# A nanobody against an HPr-rel-A system PqqD family peptide chaperone

Target, the chaperone from Sphaerotilaceae: MIHWRLGGLTSLHWQHFDGDWVIYDDGSGQTLAADPVIAGALMALESGCSTLADIEAQVRRDLQIDADGDLNERLADGLAFLSQIGLIEAGAE

Starting nanobody, numbered sequentially along its chain: QVQLVESGGGLVQPGGSLRLSCAASGSSFSGPKMGWYRQAPGKQRELVAHIRISGKIKYADSVKGRFTISRDNAKNTVYLQMNSLKPEDTAVYYCNERVVDIGVRYVGDPREYESWGQGTQVTVSS

Predicted structure:
Amino acid sequence: MIHWRLGGLTSLHWQHFDGDWVIYDDGSGQTLAADPVIAGALMALESGCSTLADIEAQVRRDLQIDADGDLNERLADGLAFLSQIGLIEAGAE
Amino acid sequence: QVQLVESGGGLVQPGGSLRLSCAASGSSFSGPKMGWYRQAPGKQRELVAHIRISGKIKYADSVKGRFTISRDNAKNTVYLQMNSLKPEDTAVYYCNERVVDIGVRYVGDPREYESWGQGTQVTVSS
């Protein structure tokens, strides 16, 4: 089971517009465009969620998503991408 | 521009093994979905296996239990270990990388929607 957390140097700045988010990370200088699902995942991490299951549950609550069969897969891919670019980190245990 | 370079093909006897590698160059990050397709003479190209950036894997039924796909995101490389090879596995094997809509991207990311390698021949014959 992967426990995700924000990277040690990650410092996010958020700008919402037109239903999506633009996110700037001071730590890396990276700018991202994220839909509400991935933005919600990052917010869940900021609030203390760490596992895919907890993040998914929080995103479903926050966005009122009851029946999206692809949500778990979308979140898993999104978290892995965010890890690849250094915004989040995987911990063991 | 992403370029995919396959290696590891060749001639092998039935029951033998080969390991294919595909290195992606021209991008700092691995594609969201990478995989292997194959095309035998006179047939359509078919999926062999793919692996998503999350690690989720899909195999064609004809290769389950014999082939193993893996990836090394730090090296932008995908591997296909082929065991218990059969004459029907004879084909040109192509590496593929696809951008998948995962709901997040770099602003200004130039990555192409889909890229193919040139292919590597695998021949299983006594």

All structures and binding effects reported here were predicted by computation, and none was measured.

## p.Lys56Arg and p.Tyr106Ile

With p.Lys56Arg in CDR2 and p.Tyr106Ile in CDR3, the modelled interaction became much stronger, and this mutant became the incumbent. Lys56 had formed a salt bridge with target Glu73, whereas Arg56 hydrogen-bonded to target Asn72. Tyr106 had lain against target Gln30 and Leu32, hydrogen-bonding to the former, while Ile106 rested on target Ile85. That aliphatic pairing may have helped, but the gain could not be assigned to either replacement.

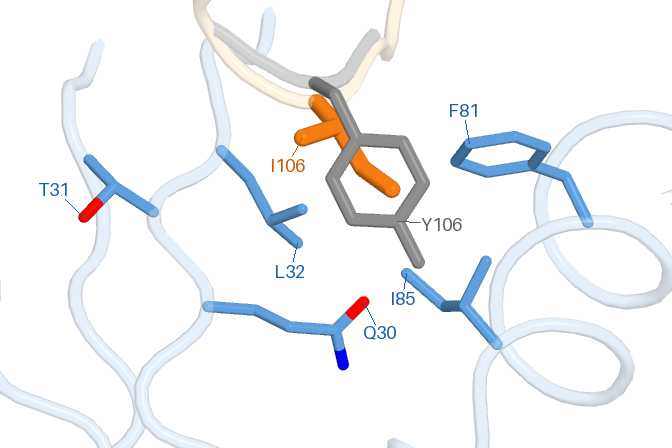
The p.Tyr106Ile site near target Gln30, Leu32 and Ile85, with the old side chain gray, the new one orange and target residues blue. Dashes in these pictures mark polar contacts in a single prediction; the text follows the consensus of the predictions, so the two can differ.

## p.Ile106Tyr and p.Val107Ser

Combining p.Ile106Tyr and p.Val107Ser in CDR3 gave a poorer predicted binder than the incumbent. Tyr106 left target Ile85 for Leu32 and Phe81. Ser107 kept the backbone hydrogen bond and packing with target Thr31, but lost valine's contacts with Leu32 and Ala33. A small polar side chain probably covered this strand less well.

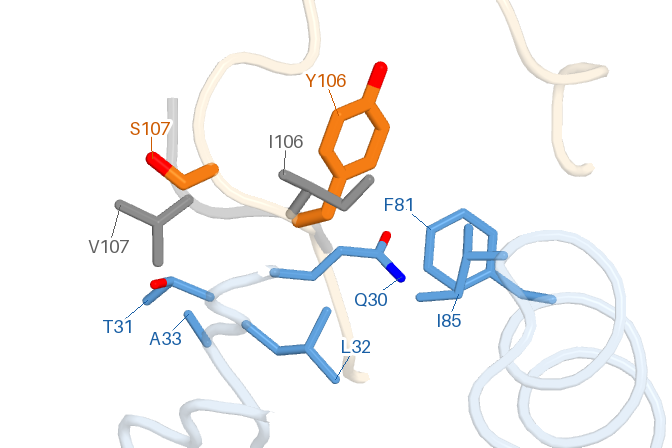
The p.Ile106Tyr and p.Val107Ser sites with target Thr31, Leu32, Ala33, Phe81 and Ile85.

## p.Arg56Thr and p.Val104Thr

The mutant carrying p.Arg56Thr and p.Val104Thr was far less likely to bind, by the model. It could not be placed reliably on the target, so its contacts were unknown. In the incumbent, Arg56 reached target Asn72, and Val104 sat against target Ile38 and Phe81. Threonine may have been too short for the first role, too polar for the second, or both.

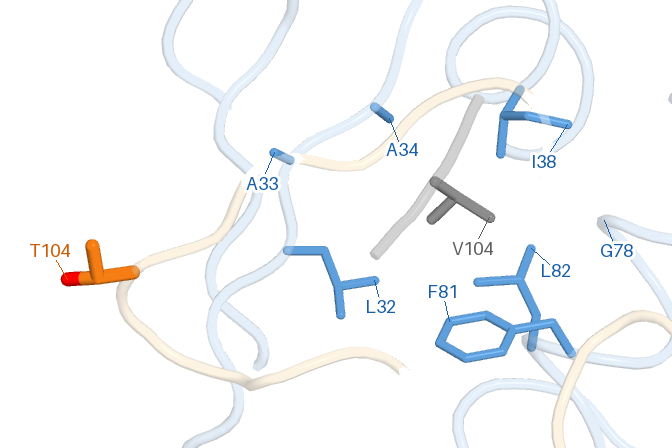
The p.Val104Thr site, laid onto the incumbent's pose, with target Ile38 and Phe81.

## p.Ser30Asn and p.Arg52Lys

The modelled interaction weakened sharply with p.Ser30Asn in CDR1 and p.Arg52Lys in CDR2. Ser30 had only grazed target Gln84, and Asn30 met target Phe81. Lys52 preserved the salt bridges to target Glu73 and Asp77 but lost arginine's packing on Glu73, while neighboring Ile53 lost touch with target Asp77 and Phe81. Positive charge alone may not have substituted for arginine's broad, flat guanidinium group.

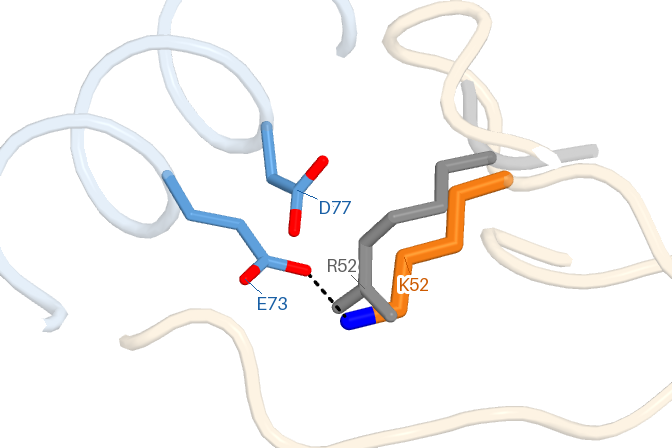
The p.Arg52Lys site with target Glu73 and Asp77.

## p.Arg52Ser and p.Arg105Gly

A much poorer predicted binder resulted from p.Arg52Ser with p.Arg105Gly. Ser52 offered a hydrogen bond to target Asp77 in place of the salt bridges to Glu73 and Asp77. In CDR3, Gly105 retained the backbone hydrogen bond to target Ala33 but had no side chain to rest on it. Both lost charge pairing and a more flexible loop were plausible costs.

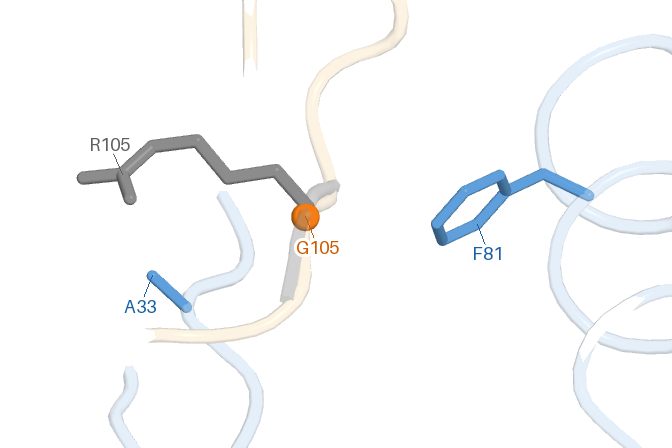
The p.Arg105Gly site with target Ala33 and Phe81.

## p.Phe29Tyr and p.Pro32Ile

The CDR1 replacements p.Phe29Tyr and p.Pro32Ile made the nanobody more likely to bind, by the model, and both passed into the new incumbent. Phe29 had leaned on target Gln84, yet Tyr29 made no stable contact. Ile32 just brushed target Asp77 and Phe81, where proline had made no lasting contact. These small differences did not explain the gain, although removing proline may have let the loop settle differently.

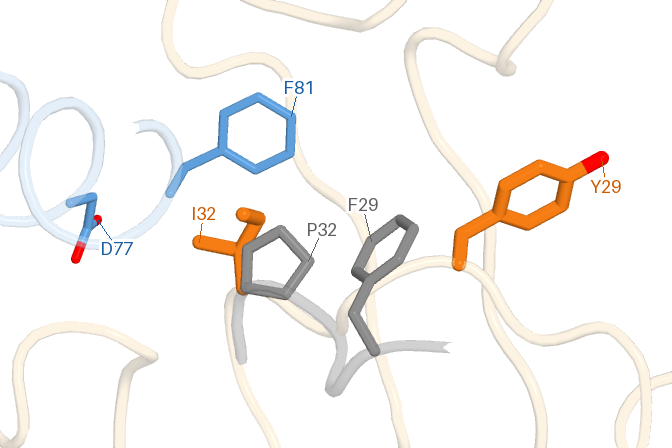
The p.Phe29Tyr and p.Pro32Ile sites near target Asp77 and Phe81, with the old binder laid onto the new pose.

## p.Val104Ala and p.Val107Phe

Introducing p.Val104Ala and p.Val107Phe left the modelled interaction far weaker. Ala104 still touched target Ile38 and Phe81, though with less hydrophobic surface than valine. Phe107 kept the backbone bond to target Thr31 and reached Val22, but lost Leu32, and the binder's Arg105 ceased to pack on target Ala33. Underfilling one site or crowding the other could have accounted for the decline.

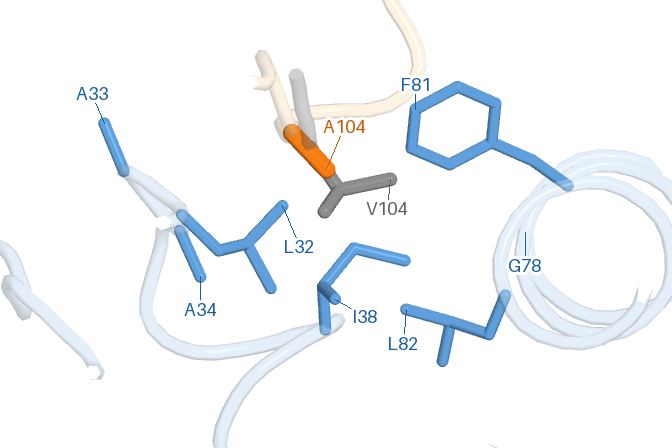
The p.Val104Ala site among target Leu32, Ala34, Ile38, Phe81 and Leu82.

## p.Lys33Ile and p.Val100Ile

With p.Lys33Ile in CDR1 and p.Val100Ile in CDR3, the mutant was a better predicted binder and took over as the incumbent. Neither position contacted the target consistently, before or after. Elsewhere, the binder's Ser30 gained packing on target Phe81, and its framework Asn73 gained a backbone hydrogen bond to target Gln84. The effect was presumably indirect, perhaps through support for the binding loops.

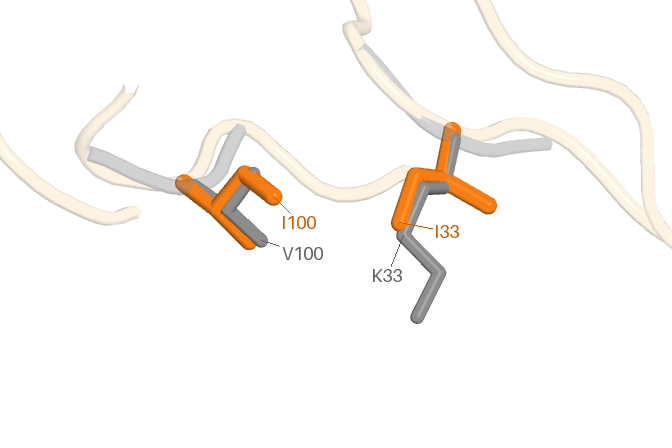
The p.Lys33Ile and p.Val100Ile sites, with no target residue close enough to be drawn.

## p.Arg52Asn and p.Arg105Phe

By the model, p.Arg52Asn together with p.Arg105Phe made binding much less likely. Asn52 scarcely reached target Asp77 and formed no salt bridge, and the binder's Arg56 lost its hydrogen bond to target Asn72. Phe105 reproduced arginine's backbone bond and packing with target Ala33. The contacts therefore pointed toward position 52, without clearing the phenylalanine.

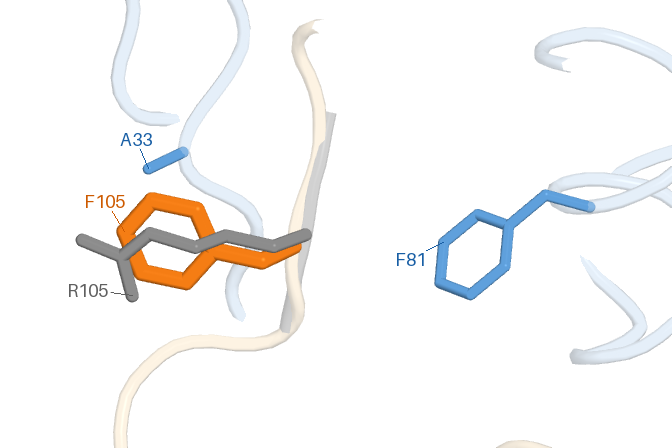
The p.Arg105Phe site with target Ala33 and Phe81.

## p.Ile32Ser and p.Ile106Tyr

The pair p.Ile32Ser and p.Ile106Tyr weakened the modelled interaction. The binder's Ile32 had by now settled against target Asp77, a contact serine did not maintain. Tyr106 kept target Ile85, added Gln30 and Leu32, and hydrogen-bonded to Gln30. However, the binder's Ser30 and Asn73 both lost their hydrogen bonds to target Gln84, which may have outweighed the tyrosine's wider reach.

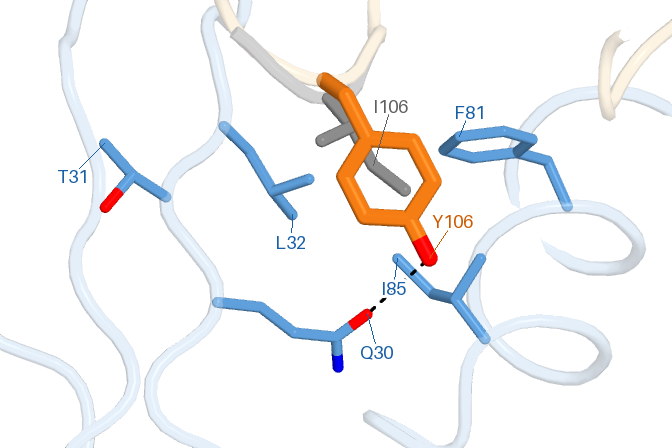
The p.Ile106Tyr site with target Gln30, Leu32 and Ile85.

## p.Ser30Asn and p.Arg52Lys in the later background

Applied to the current incumbent, p.Ser30Asn and p.Arg52Lys produced a far poorer predicted binder. Asn30 hydrogen-bonded to target Gln84, as serine had, but packed there instead of on Phe81. Lys52 again kept the salt bridges while losing the packing on target Glu73, and the binder's Ile32 lost target Asp77. The repeated result suggested that this pair was unfavorable in either background, though it did not separate the replacements.

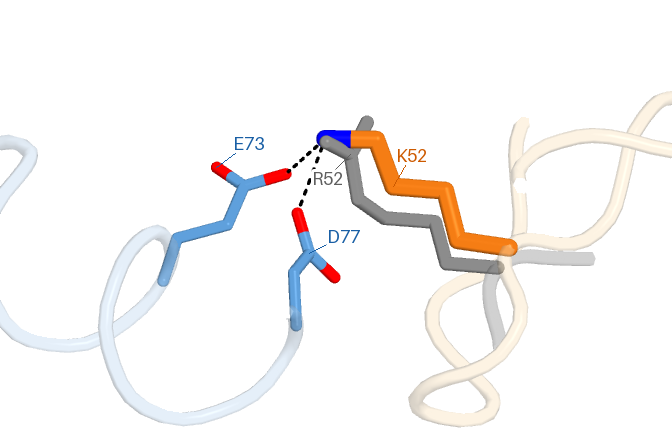
The p.Arg52Lys site in this background, with target Glu73 and Asp77.

## p.Gly103Asp and p.Ile106Tyr

The CDR3 mutant with p.Gly103Asp and p.Ile106Tyr was much less likely to bind, by the model. Asp103 retained glycine's backbone bond to target Asp35, touched Ile38 and formed a salt bridge with Arg74, but it also placed a negative charge beside Asp35. Tyr106 again spread from target Ile85 to Gln30 and Leu32, and the binder's Ile102 lost target Asp77. Repulsion or crowding at position 103 may have added to any cost of the tyrosine.

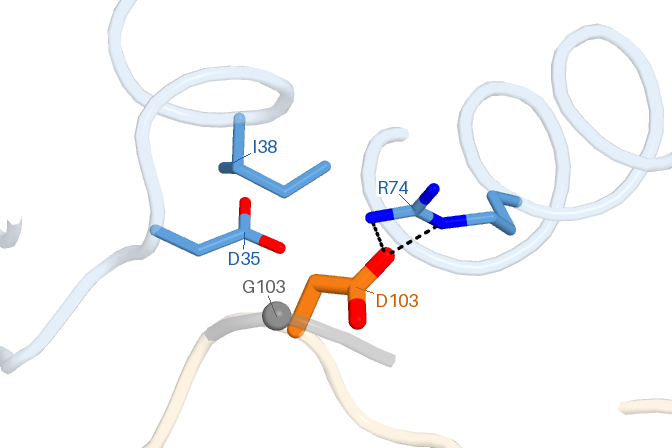
The p.Gly103Asp site with target Asp35, Ile38 and Arg74.

## p.Arg52Tyr and p.Gly103Arg

After p.Arg52Tyr and p.Gly103Arg, the modelled interaction was drastically weaker. No dependable binding geometry emerged from which to read contacts. Tyrosine could not supply the charge that Arg52 had presented to target Glu73 and Asp77. Arginine put a bulky side chain where Gly103 had approached the backbone of target Asp35, so this position may have needed to stay small regardless of charge.

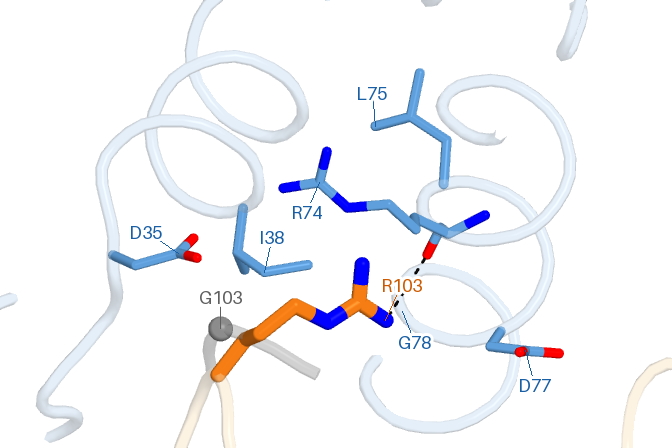
The p.Gly103Arg site with target Asp35, Ile38, Arg74 and Asp77.

## p.Ile32Lys and p.Val104Phe

The replacements p.Ile32Lys and p.Val104Phe yielded a much poorer predicted binder. Lys32 lost isoleucine's contact with target Asp77 and formed no stable salt bridge in return. Phe104 extended beyond target Ile38 and Phe81 to Leu32, Ala34, Leu82 and Ile85, while the binder's Asn73 lost its bond to target Gln84. The broader contacts did not explain the decline, though the ring may have been too large to sit without shifting the nanobody.

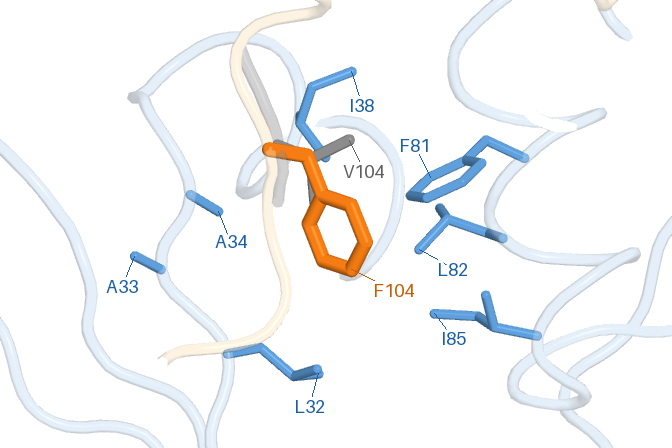
The p.Val104Phe site among target Leu32, Ala34, Ile38, Phe81, Leu82 and Ile85.

## p.Ser30Asp and p.Arg52Pro

Binding became far less likely, by the model, with p.Ser30Asp and p.Arg52Pro. Asp30 only skimmed target Gln84, giving up serine's hydrogen bond there and its packing on Phe81. Pro52 touched target Asp77 but could form no salt bridge, and the binder's Ile53 lost target Asp77 and Phe81. Besides removing the charge, proline may have distorted CDR2.

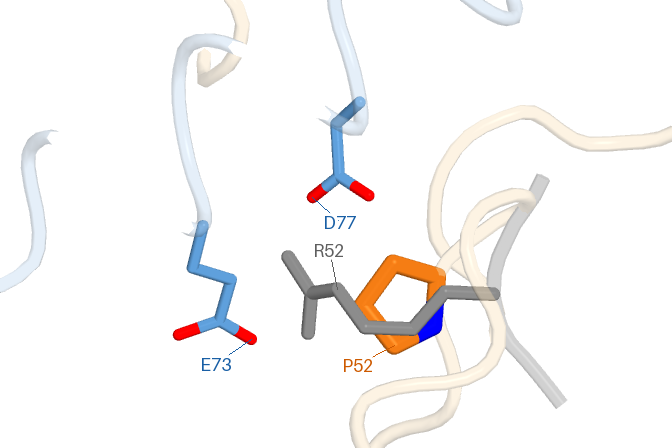
The p.Arg52Pro site with target Glu73 and Asp77.

## p.Arg52Ser and p.Arg56Tyr

In CDR2, p.Arg52Ser with p.Arg56Tyr greatly weakened the modelled interaction. Tyr56 preserved the hydrogen bond to target Asn72 and added packing on Glu73 and Ala76. Ser52 made only a hydrogen bond to target Asp77, leaving the acidic face of this helix without its salt bridges. Neutral contacts apparently did not make up for the lost positive charge.

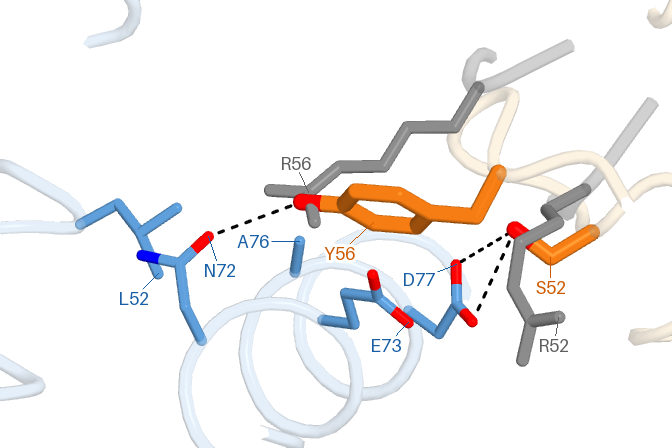
The p.Arg52Ser and p.Arg56Tyr sites with target Asn72, Glu73, Ala76 and Asp77.

## p.Arg52Lys and p.Val107Ile

The mutant bearing p.Arg52Lys and p.Val107Ile was a far poorer predicted binder. Ile107 kept all of valine's contacts and added target Val22. Lys52 once more held the salt bridges without packing on target Glu73, and the binder's Arg56 lost its bond to target Asn72. Because the other replacement was so conservative, lysine was the likelier cause.

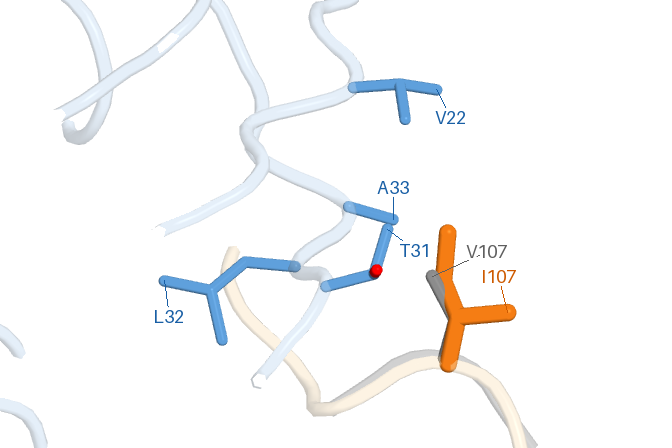
The p.Val107Ile site with target Val22, Thr31, Leu32 and Ala33.

## The final design and what the predictions favored

The best design carried p.Phe29Tyr, p.Pro32Ile, p.Lys33Ile, p.Lys56Arg, p.Val100Ile and p.Tyr106Ile. It was a far better predicted binder than the starting nanobody, and its interface was modelled with confidence.

Final sequence: QVQLVESGGGLVQPGGSLRLSCAASGSSYSGIIMGWYRQAPGKQRELVAHIRISGRIKYADSVKGRFTISRDNAKNTVYLQMNSLKPEDTAVYYCNERVIDIGVRIVGDPREYESWGQGTQVTVSS

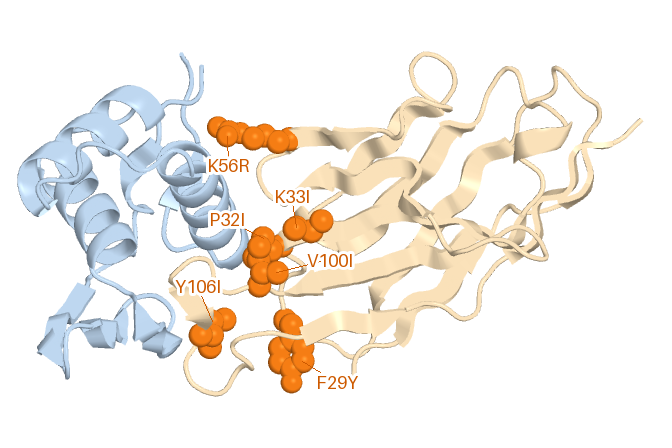
The final complex, with the target pale blue, the binder pale orange and side chains that differ from the start as orange spheres.

Replacements always came in pairs, so preferences at single positions remained inferences. Along the target's helix, the predictions most consistently favored Arg52, which both paired with target Glu73 and Asp77 and packed on Glu73. Every mutant lacking it fared much worse, even with lysine. Around it, hydrophobic Ile53 covered target Ala80 and Phe81, Ser54 hydrogen-bonded to target Asp77, and Arg56 reached target Asn72. The binder's Ser30 and Asn73 supplied hydrogen bonds to target Gln84, and its Ile32 lay against target Asp77.

Along the target's strand and adjoining loop, the predictions favored CDR3 backbone hydrogen bonds from Gly103, Arg105 and Val107 to target Asp35, Ala33 and Thr31, respectively. They also favored medium-sized aliphatic side chains: Ile102 on target Asp77 and Phe81, Val104 on Ile38 and Phe81, Ile106 on Ile85, and Val107 on Thr31 to Ala33. Tyr29, Ile33 and Ile100 accompanied predicted gains without steady target contact.

The changes to avoid, by the model, were replacing Arg52, adding a charged side chain at binder position 103, making position 104 smaller, larger or more polar, restoring Tyr106, and putting serine or lysine at 32 or serine or phenylalanine at 107. Additional contacts alone did not make a better predicted binder.